The binder in this talk covers one broad face of its target, a sheet of exposed strands with a few loops along the rim. Much of the middle is greasy or neutral, and charged side chains sit towards the edges. The target is a carboxypeptidase regulatory-like domain-containing protein from Lysobacter, and the stretch used here may be only one domain of it. The binder is an antibody Fv, a heavy-chain and a light-chain variable domain, and both chains are numbered straight along the sequences shown.

The target sequence: MKRSIFAVAAFSLLAFSAQAQQSAGNLMGYNKPGDTVEVSGVGTGYHREITVEAETGKWMIRQVPIGTYHIVVKHADGTADAPKGIAVKAGTTARIK

The starting design: VH: EVQLLESGGGVVQPGGSLRLSCAASGFTFNDYIENWVRQAPGRGLEWVSAIDGNGGRTYYADSVKGRFTISRDNSKNTLYLQMNSLRAEDTAVYYCAKIVFLPSSGSSYFALAYWGQGTLVTVSS VL: DIVMTQSPLSLPVTPGEPASISCRSSQSLVISSGLTFLDWYLQKPGQSPQLLIYLNSKRVSGVPDRFSGSGSGTDFTLKISRVEAEDVGVYYCMQLFQFPLTFGQGTRLEIK

Predicted structure:
């Protein structure tokens, strides 16, 4: 009984994980430490912010739904760069300049 | 330059089917979201369906869900709308329109910027 | 769904005078960076809709500067500082925040 339930759950998790990878990708870039990167999906309702790591300036967002995105980099001094657009494709990592 | 041309409209009885096509030129990549928007005679604009060219995710208005199917053929750069179980309230001019990446000074933005000329679908008993 | 409400629905204007069209959304279209997912369209008689203003306040290339968009959160305004005969048509606001994309009812601008 419990082994069957566990096996079904494990199989469901594997299937779900495979589906998520095919329907999502990653975003990454390099910016100044302390910058905030705001990611907004065009028409999808996806919105997320991430703070750039202090050591390398590298940032990454995993499992971003496939689609079209606006990217805004906000600086610690309250200014922001002009918005940039990017596509996220299944199973890929899109790099922001 | 970007050009969109719809075709496949016509007169059909309730319960019938039609397939609309939208031929696009001036695009070389699937980095856009393609849409169908309709306008009933004398009425406002109503969004119908979208397909994201990046992986084929589809979206539908509740009024058409289960009856209409959006698709694309990347090799032909053509968008389709298969309309089944048509109803009188589906009578409209159907536009294809693209959310595209528009160049601007100092920024890039996405907007529903390119529209075809429309094709008329008439559902009458 | 995000409901978009326009007023007025009919707007007769004397040539050379200003016009103002209001649009209200049932929820905020602004994200924390200040990006505002609100567009304005003009549909001239017998034509397809054409984009005038994107991101609330930015004019598409070729759109005259007598057109301006402003607003915040849920309340938006399209202004035409001096209406010309070529401005006749139906104006729509539309939200690009999330699917389903939704339009206002339209404002018919006419010359008196």
């Amino acid at each position: 009984m419990k082994r069957s339930i566990f096996a079904v759950a494990a199989f469901s998790l594997l299937a779900f994980s495979a589906q998520a990878q095919q329907s999502a990708g990653n975003l990454m870039g390099y910016n100044k430490p302390g910058d905030t990167v705001e990611v907004s999906g065009v028409g999808t309702g996806y919105h997320r912010e991430i703070t750039v790591e202090a050591e390398t300036g590298k940032w990454m967002i995993r499992q971003v739904p496939i689609g079209t995105y606006h990217i805004v980099v906000k600086h610690a001094d309250g200014t922001a760069d002009a918005p940039k657009g990017i596509a996220v494709k299944a199973g890929t990592t899109a790099r922001i300049k | 330059e970007v050009q969109l041309l719809e075709s496949g409209g016509g007169v059909v009885q309730p319960g019938g089917s039609l397939r609309l096509s939208c031929a696009a030129s001036g695009f070389t990549f699937n980095d856009y979201i393609e849409n169908w928007v309709r306008q009933a005679p004398g009425r406002g604009l109503e969004w119908v369906s979208a397909i994201d060219g990046n992986g084929g995710r589809t979206y539908y208005a509740d009024s058409v869900k289960g009856r209409f199917t959006i698709s694309r053929d990347n090799s032909k750069n053509t968008l389709y709308l298969q309309m089944n179980s048509l109803r009188a309230e589906d009578t409209a001019v159907y536009y294809c329109a693209k959310i595209v990446f528009l160049p601007s000074s100092g920024s890039s933005y996405f907007a529903l910027a390119y529209w075809g000329q429309g094709t008329l679908v008439t559902v009458s008993s | 769904d995000i409901v978009m409400t326009q007023s007025p629905l009919s707007l007769p204007v004397t040539p050379g005078e200003p016009a103002s069209i209001s649009c209200r959304s049932s929820q905020s279209l602004v994200i924390s960076s200040g990006l505002t997912f609100l567009d304005w369209y003009l549909q001239k008689p017998g034509q397809s809709p054409q984009l005038l203003i994107y991101l609330n306040s930015k004019r598409v290339s070729g759109v005259p500067d007598r057109f301006s968009g402003s607003g915040s959160g849920t309340d938006f305004t399209l202004k035409i500082s001096r209406v010309e005969a070529e401005d006749v048509g139906v104006y729509y606001c539309m939200q690009l925040f999330q699917f389903p994309l939704t339009f206002g009812q339209g404002t018919r601008l006419e010359i008196k």

No complex here was measured: the structures are predicted, and a computational model judged from them how each change should affect binding.

In the starting pose, heavy-chain F110 lay at the centre, against the target's V42, T68, Y69, H70 and G85, with its backbone hydrogen-bonded to H70. Heavy-chain I33 and I99 also met V42. Light-chain L35 covered the target's H70, V72 and P83, while light-chain I31, S32 and S33 lined up along E38. At the rim, heavy-chain D31 paired its negative charge with the target's K89. Each round changed one or more residues of the working design, which at first was this starting design.

The first round joined S32G + L35K, both in the light chain. S32 had hydrogen-bonded to the target's E38, E49 and K74, and L35 had packed against H70, V72 and P83. The result was a poorer predicted binder, so the working design stood. Neither new residue could be placed with confidence. Lysine probably suited that spot badly, since it put a charge where a greasy side chain had been resting on V72 and P83, but the round can't separate it from the loss of the serine hydroxyl.

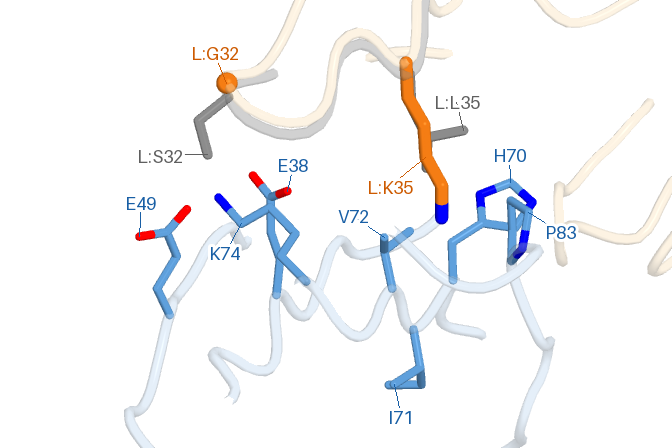
Light-chain S32G + L35K laid onto the earlier pose, with the old side chains in gray, the new ones in orange and target residues including E38, E49, H70, V72, K74 and P83 in blue. Only one of the repeated predictions is pictured each time, with dashes for its possible hydrogen bonds; some don't hold up in repeat predictions, and the text doesn't count them.

Next came heavy-chain I33S with light-chain S32D. I33 had packed on the target's V42 and T68, and S32 was the same hydrogen-bonding serine as before. This pair made a far poorer predicted binder, and it was dropped. The model gave no trustworthy position for either residue. One likely problem was charge: an aspartate at 32 would sit close to the target's E38 and E49, which are also negative. Losing the greasy isoleucine may have mattered as much.

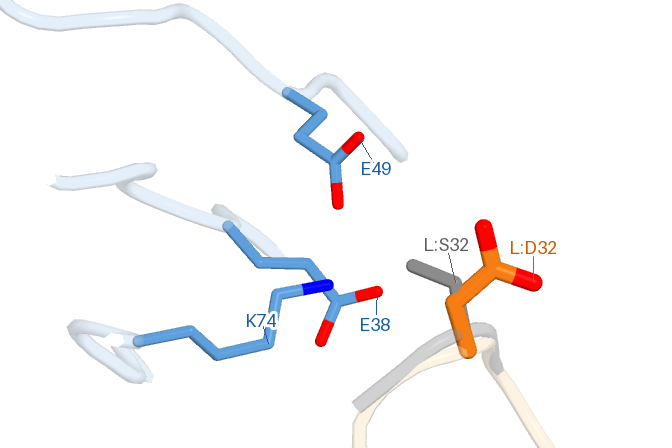
Light-chain S32D beside the target's E38, E49 and K74.

The third round paired heavy-chain S108W with light-chain F97Q. S108 had shared a backbone hydrogen bond with the target's P83, and F97 had only grazed the loop from G41 to G45. Here the model saw neither a better nor a poorer predicted binder, and the working design was kept. W108 made only slight contact with P83, Q97 grazed the same loop as before, and light-chain L96 lost its backbone bond to G43. The contacts don't show what made up for those losses.

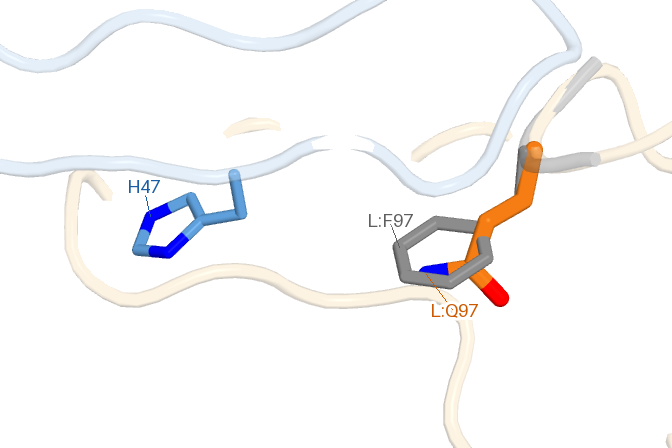
Light-chain F97Q near the target's H47.

Then heavy-chain N54W was combined with light-chain L96H. N54 had packed on the target's K89. L96 had packed on V42, and its backbone had bonded to that of G43. Together they gave a poorer predicted binder, and the working design didn't change. With neither new residue confidently placed, the cause stays open, though a polar histidine was probably a weaker partner for V42 than leucine.

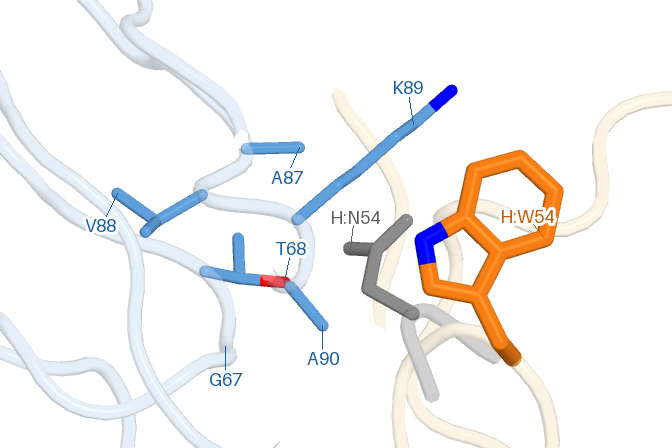
Heavy-chain N54W laid onto the earlier pose, near the target's G67, T68, A87 and K89.

In the following round, heavy-chain Y109W went in with light-chain S32T. Y109 had lightly touched the target's H70, and S32 still held its hydrogen bonds around E38. The pair was a poorer predicted binder and wasn't carried forward. Again there was no reliable position for either newcomer. Threonine keeps the hydroxyl, so the extra bulk at 32 may have been unwelcome, but the larger tryptophan could equally be to blame.

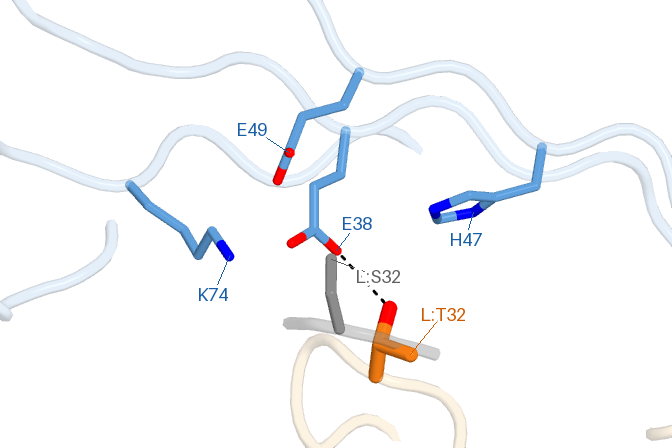
Light-chain S32T with the target's E38, H47, E49 and K74.

Two charged heavy-chain residues were neutralized next, D52N + R57N. D52 had packed on the target's G67, and R57 on I66. The outcome was level with the working design, neither better nor poorer as a predicted binder, so nothing was carried over. N52 now hydrogen-bonded through its side chain to the backbone of I66 and packed on I66 and G67. N57 reached Q22 and the backbone of S23. Neither original charge had been paired with an opposite one on the target, which may be why losing both cost so little.

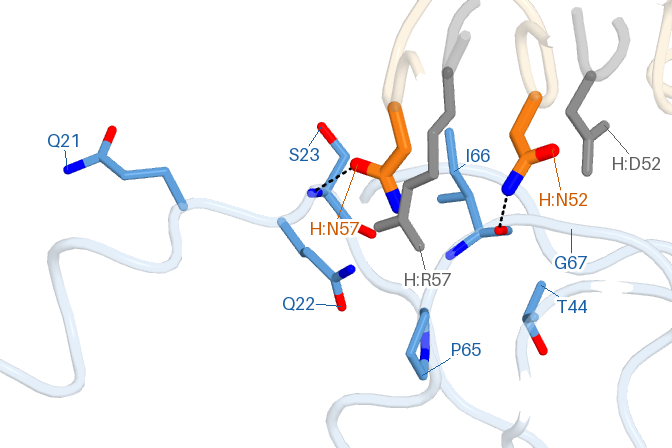
Heavy-chain D52N + R57N with target residues including Q22, S23, I66 and G67.

A larger set followed: Y59V + S108A + F110G in the heavy chain and S33D in the light chain. Y59 had brushed the target's T44, and S108 had its backbone bond to P83. F110 was the central aromatic, and S33 had bonded to E38 and packed on V72. The set was a far poorer predicted binder, and the working design stayed put. None of the four came back in a confident position. Glycine at 110 leaves no side chain to cover V42 and T68, a likely reason for much of the damage, although the other three changes can't be cleared.

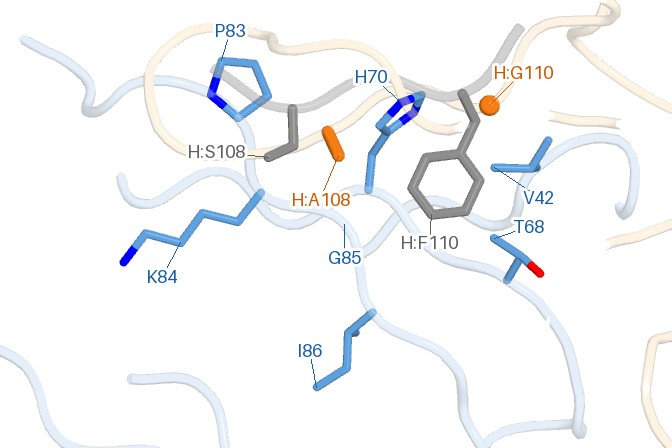
Heavy-chain S108A + F110G laid onto the earlier pose, among the target's V42, T68, H70, P83 and G85.

The light chain alone was changed in the next round, G34R + F99S. G34 had made no steady contact with the target. F99 had packed on G43 and bonded to it, backbone to backbone. This was a better predicted binder, and both mutations entered the working design. S99 kept the backbone bond, which doesn't depend on a phenylalanine side chain. R34 still had no steady partner, but light-chain F37 now packed on H47 and light-chain L101 on G43, while heavy-chain F110 let go of Y69. Which mutation brought the gain can't be told.

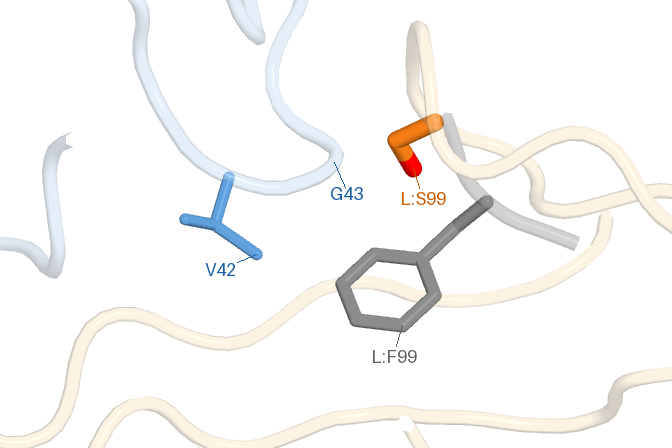
Light-chain F99S at the target's V42 and G43.

On that new background came heavy-chain G55E + S108A + Y109T with light-chain L96S. G55 had grazed the target's I66, and S108 had lightly touched H70 and P83. Y109 now packed on P83, and L96 held V42 and the backbone of G43. The model called the result a far poorer predicted binder, and the working design was retained. All four replacements lacked a confident placement. Threonine and serine offer less surface than tyrosine and leucine, so lost packing on P83 and V42 is a fair guess, with no way to divide the blame.

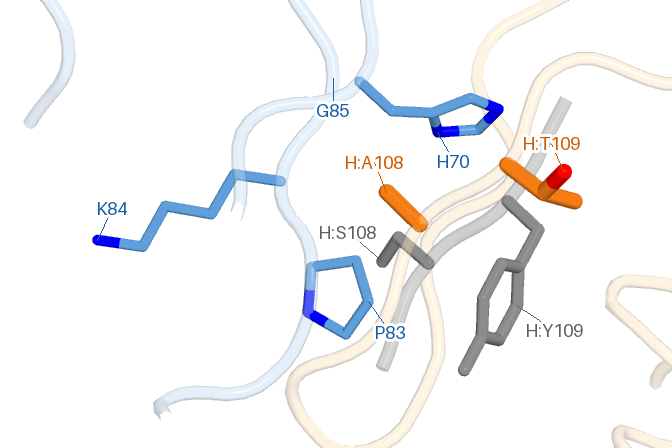
Heavy-chain S108A + Y109T near the target's H70, P83, K84 and G85.

Another four went in together: heavy-chain R57Q + Y59L + S107P and light-chain F97Y. The three heavy-chain residues had made only light contacts, R57 with the target's P65 and I66, Y59 with T44, and S107 with A82 and P83. F97 now packed on H47 and bonded to the backbone of G45. As a set they were a far poorer predicted binder, and the working design remained as it was. No new residue was placed with confidence. Proline restricts the backbone, so S107P may have disturbed its loop, but that is only one candidate among four.

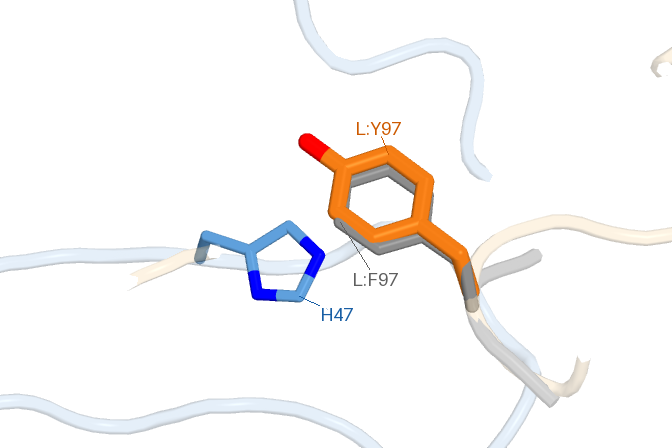
Light-chain F97Y laid onto the earlier pose, beside the target's H47.

The next four were heavy-chain N54D + G106D and light-chain F37Y + F97L. N54 had hydrogen-bonded to the backbone of the target's G67, and G106 had barely met A82. F37 had packed on S40 and H47, and F97 on H47. This gave a better predicted binder, and all four were carried forward. Y37 packed on S40, V42 and H70 and hydrogen-bonded to H70. L97 kept its backbone bond to G45, D54 packed on I66, and D106 had no steady contact. Some contacts elsewhere went, including light-chain S32's backbone bond to E38. The hydroxyl on Y37 plausibly helped by giving H70 a polar partner, though the round doesn't isolate it.

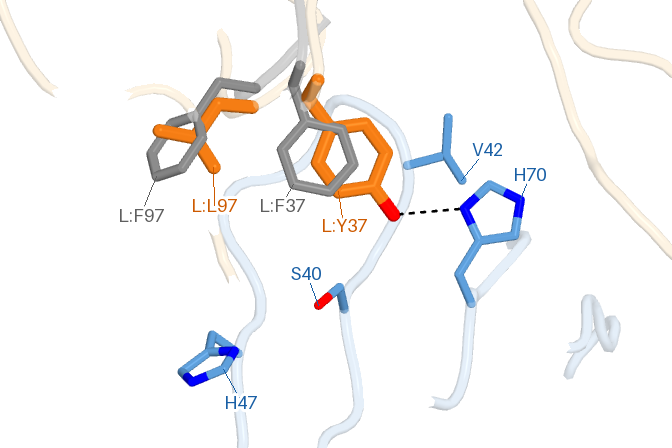
Light-chain F37Y + F97L with the target's S40, V42, H47 and H70.

Two heavy-chain mutations made up the next round, I99L + Y109R. I99 had packed on the target's V42 and T68, and Y109 on P83. The pair was a far poorer predicted binder and was left out. Neither residue was confidently placed. Leucine is as greasy as isoleucine, so the arginine, which swaps an aromatic ring for a positive charge beside P83, looks the likelier culprit.

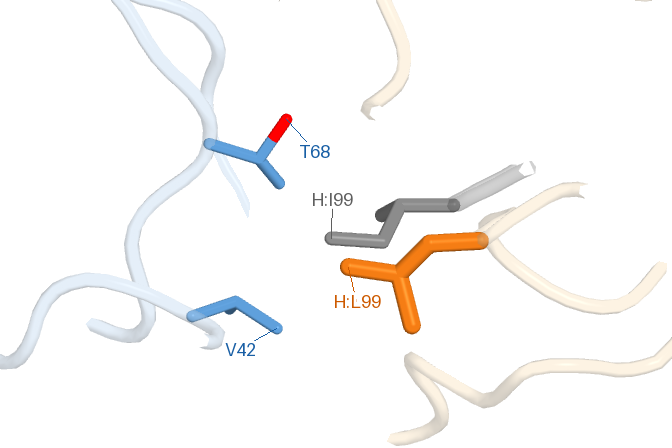
Heavy-chain I99L with the target's V42 and T68.

I99L returned in the next round, alongside F110A in the heavy chain and I31Y + L96K in the light chain. F110 was now packing on the target's T68, G85 and I86. I31 sat on H47, and L96 on V42. Again the model returned a far poorer predicted binder, and the working design held. There were no dependable positions to read. Alanine is far too small to replace the ring of F110, and lysine brings a charge to V42, so either could have done harm.

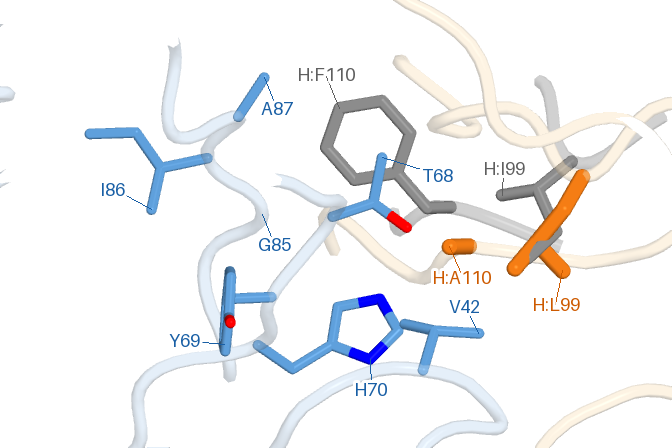
Heavy-chain I99L + F110A laid onto the earlier pose, near target residues including V42, T68, H70, G85 and I86.

The following round stayed in the heavy chain, with D31S + Y32F + G53S + G56T. D31 had its salt bridge with the target's K89, and Y32 packed on T68. G53 and G56 only grazed I66 and S23. The combination was a poorer predicted binder, and it wasn't adopted. S31 hardly met K89, F32 had no steady contact, and the contacts of S53 and T56 stayed light. Serine has no charge to offer K89, so the lost salt bridge is a reasonable explanation, if not the only one.

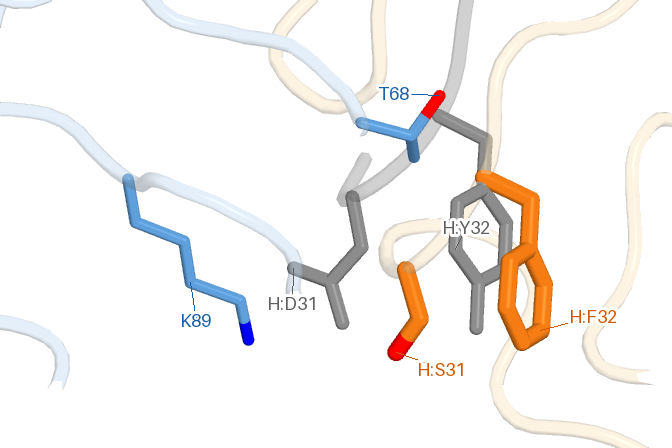
Heavy-chain D31S + Y32F with the target's T68 and K89.

Heavy-chain I33T + S107D + F110R and light-chain Y37T were then tried together. I33 had packed on the target's G67, and S107 had hydrogen-bonded to the backbone of P83. F110 held the centre, and Y37 was bonded to H70. This was a far poorer predicted binder, and the working design was unchanged. The four new side chains had no confident pose. Arginine at 110 would bring a positive charge to a spot where an aromatic ring had packed on T68 and I86, probably a poor exchange, but one made alongside three others.

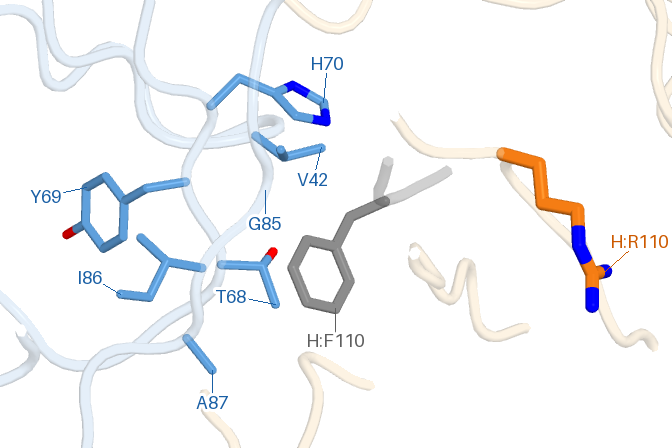
Heavy-chain F110R laid onto the earlier pose, among target residues including T68, H70, G85 and I86.

The next pair was heavy-chain D52N + S108G. D52 now packed on the target's I66, and S108 shared a backbone hydrogen bond with G85. The model rated the pair a better predicted binder, and both changes joined the working design. N52 still packed on I66, and G108 kept the bond to G85, which needs no side chain. Since the listed contacts were the same before and after, they don't explain the gain.

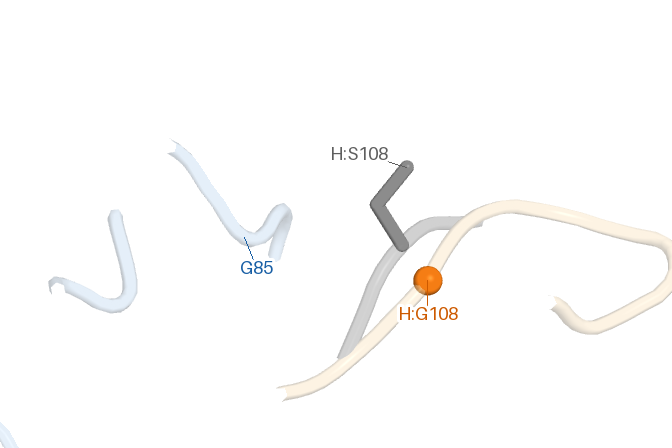
Heavy-chain S108G at the target's G85.

Next, both heavy-chain phenylalanines were replaced, F101M + F110N. F101 had packed on the target's G85, and F110 on T68, G85, I86 and A87. That made a far poorer predicted binder, and the working design was kept. The predicted pose itself had changed: M101 now lay on H47, while N110 bonded to S40 and to the backbones of G45 and Y46. Asparagine is small and polar, so it probably couldn't hold the greasy centre, though F101M may have contributed to the shift.

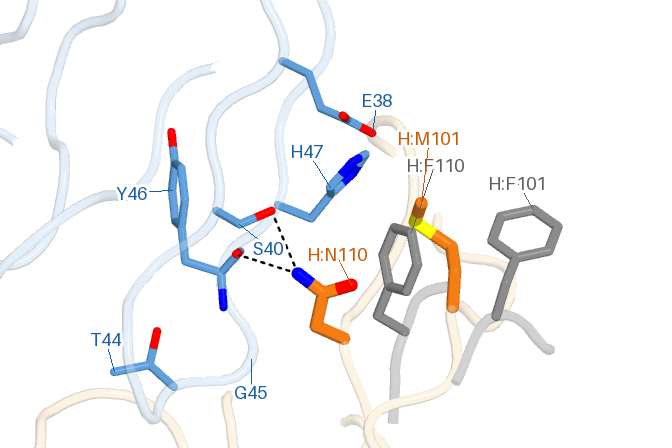
Heavy-chain F101M + F110N in the new pose, with the old binder laid onto it, near the target's S40, G45, Y46 and H47.

The same two positions were then given tyrosine, F101Y + F110Y. The starting contacts were those just described. This time the change made neither a better nor a poorer predicted binder, and the working design wasn't replaced. Y101 stayed on G85, and Y110 packed on V42, T68, H70, G85 and I86 and kept its backbone bond to H70. Tyrosine keeps the aromatic ring, which probably explains why so little changed.

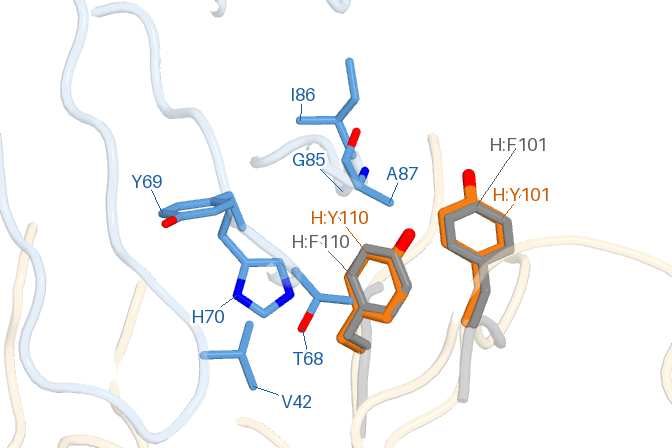
Heavy-chain F101Y + F110Y with target residues including V42, T68, H70, G85 and I86.

The best design overall was therefore the one that took up D52N + S108G, on top of the two earlier sets that were carried forward. It was a far better predicted binder than the starting design, though its predicted interface is only moderately confident.

The final design: VH: EVQLLESGGGVVQPGGSLRLSCAASGFTFNDYIENWVRQAPGRGLEWVSAINGDGGRTYYADSVKGRFTISRDNSKNTLYLQMNSLRAEDTAVYYCAKIVFLPSSDSGYFALAYWGQGTLVTVSS VL: DIVMTQSPLSLPVTPGEPASISCRSSQSLVISSRLTYLDWYLQKPGQSPQLLIYLNSKRVSGVPDRFSGSGSGTDFTLKISRVEAEDVGVYYCMQLLQSPLTFGQGTRLEIK

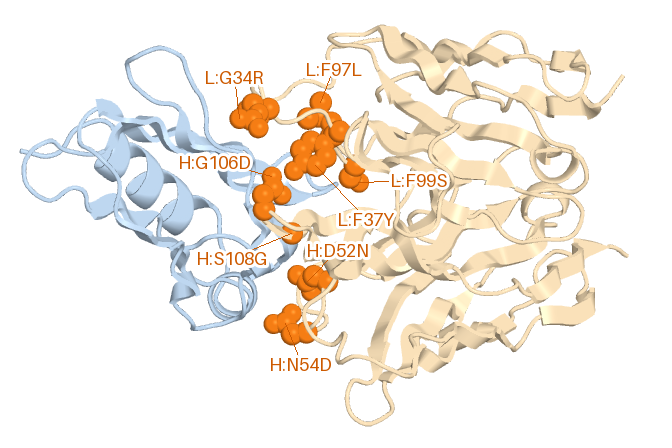
The whole final complex, with the target in pale blue, the binder in pale orange and the side chains that differ from the start as orange spheres.

What, then, does this target seem to want? Above all, the predictions favor an aromatic ring at heavy-chain 110, over the target's T68, G85 and I86. Tyrosine held level there, while every set containing glycine, alanine, arginine or asparagine fell far behind. Light-chain 96 appears to need a greasy side chain against V42, since histidine, serine and lysine all came in losing sets. Heavy-chain Y109, by P83, fared badly with tryptophan, threonine or arginine, again always in company. Light-chain S32 is best left alone near E38, and an added negative charge there looks especially risky. At the rim, a negative residue at heavy-chain 31 suits the positive K89. Light-chain 37 favors tyrosine, which can both pack and hydrogen-bond at H70. Where the backbone does the bonding, as at light-chain 99 and heavy-chain 108, a small residue can serve, although alanine at 108 appeared only in losing sets. The main things to avoid are small, polar or charged replacements in the greasy centre. Most of these mutations travelled together, so the advice on any single position remains a prediction still to be tested alone.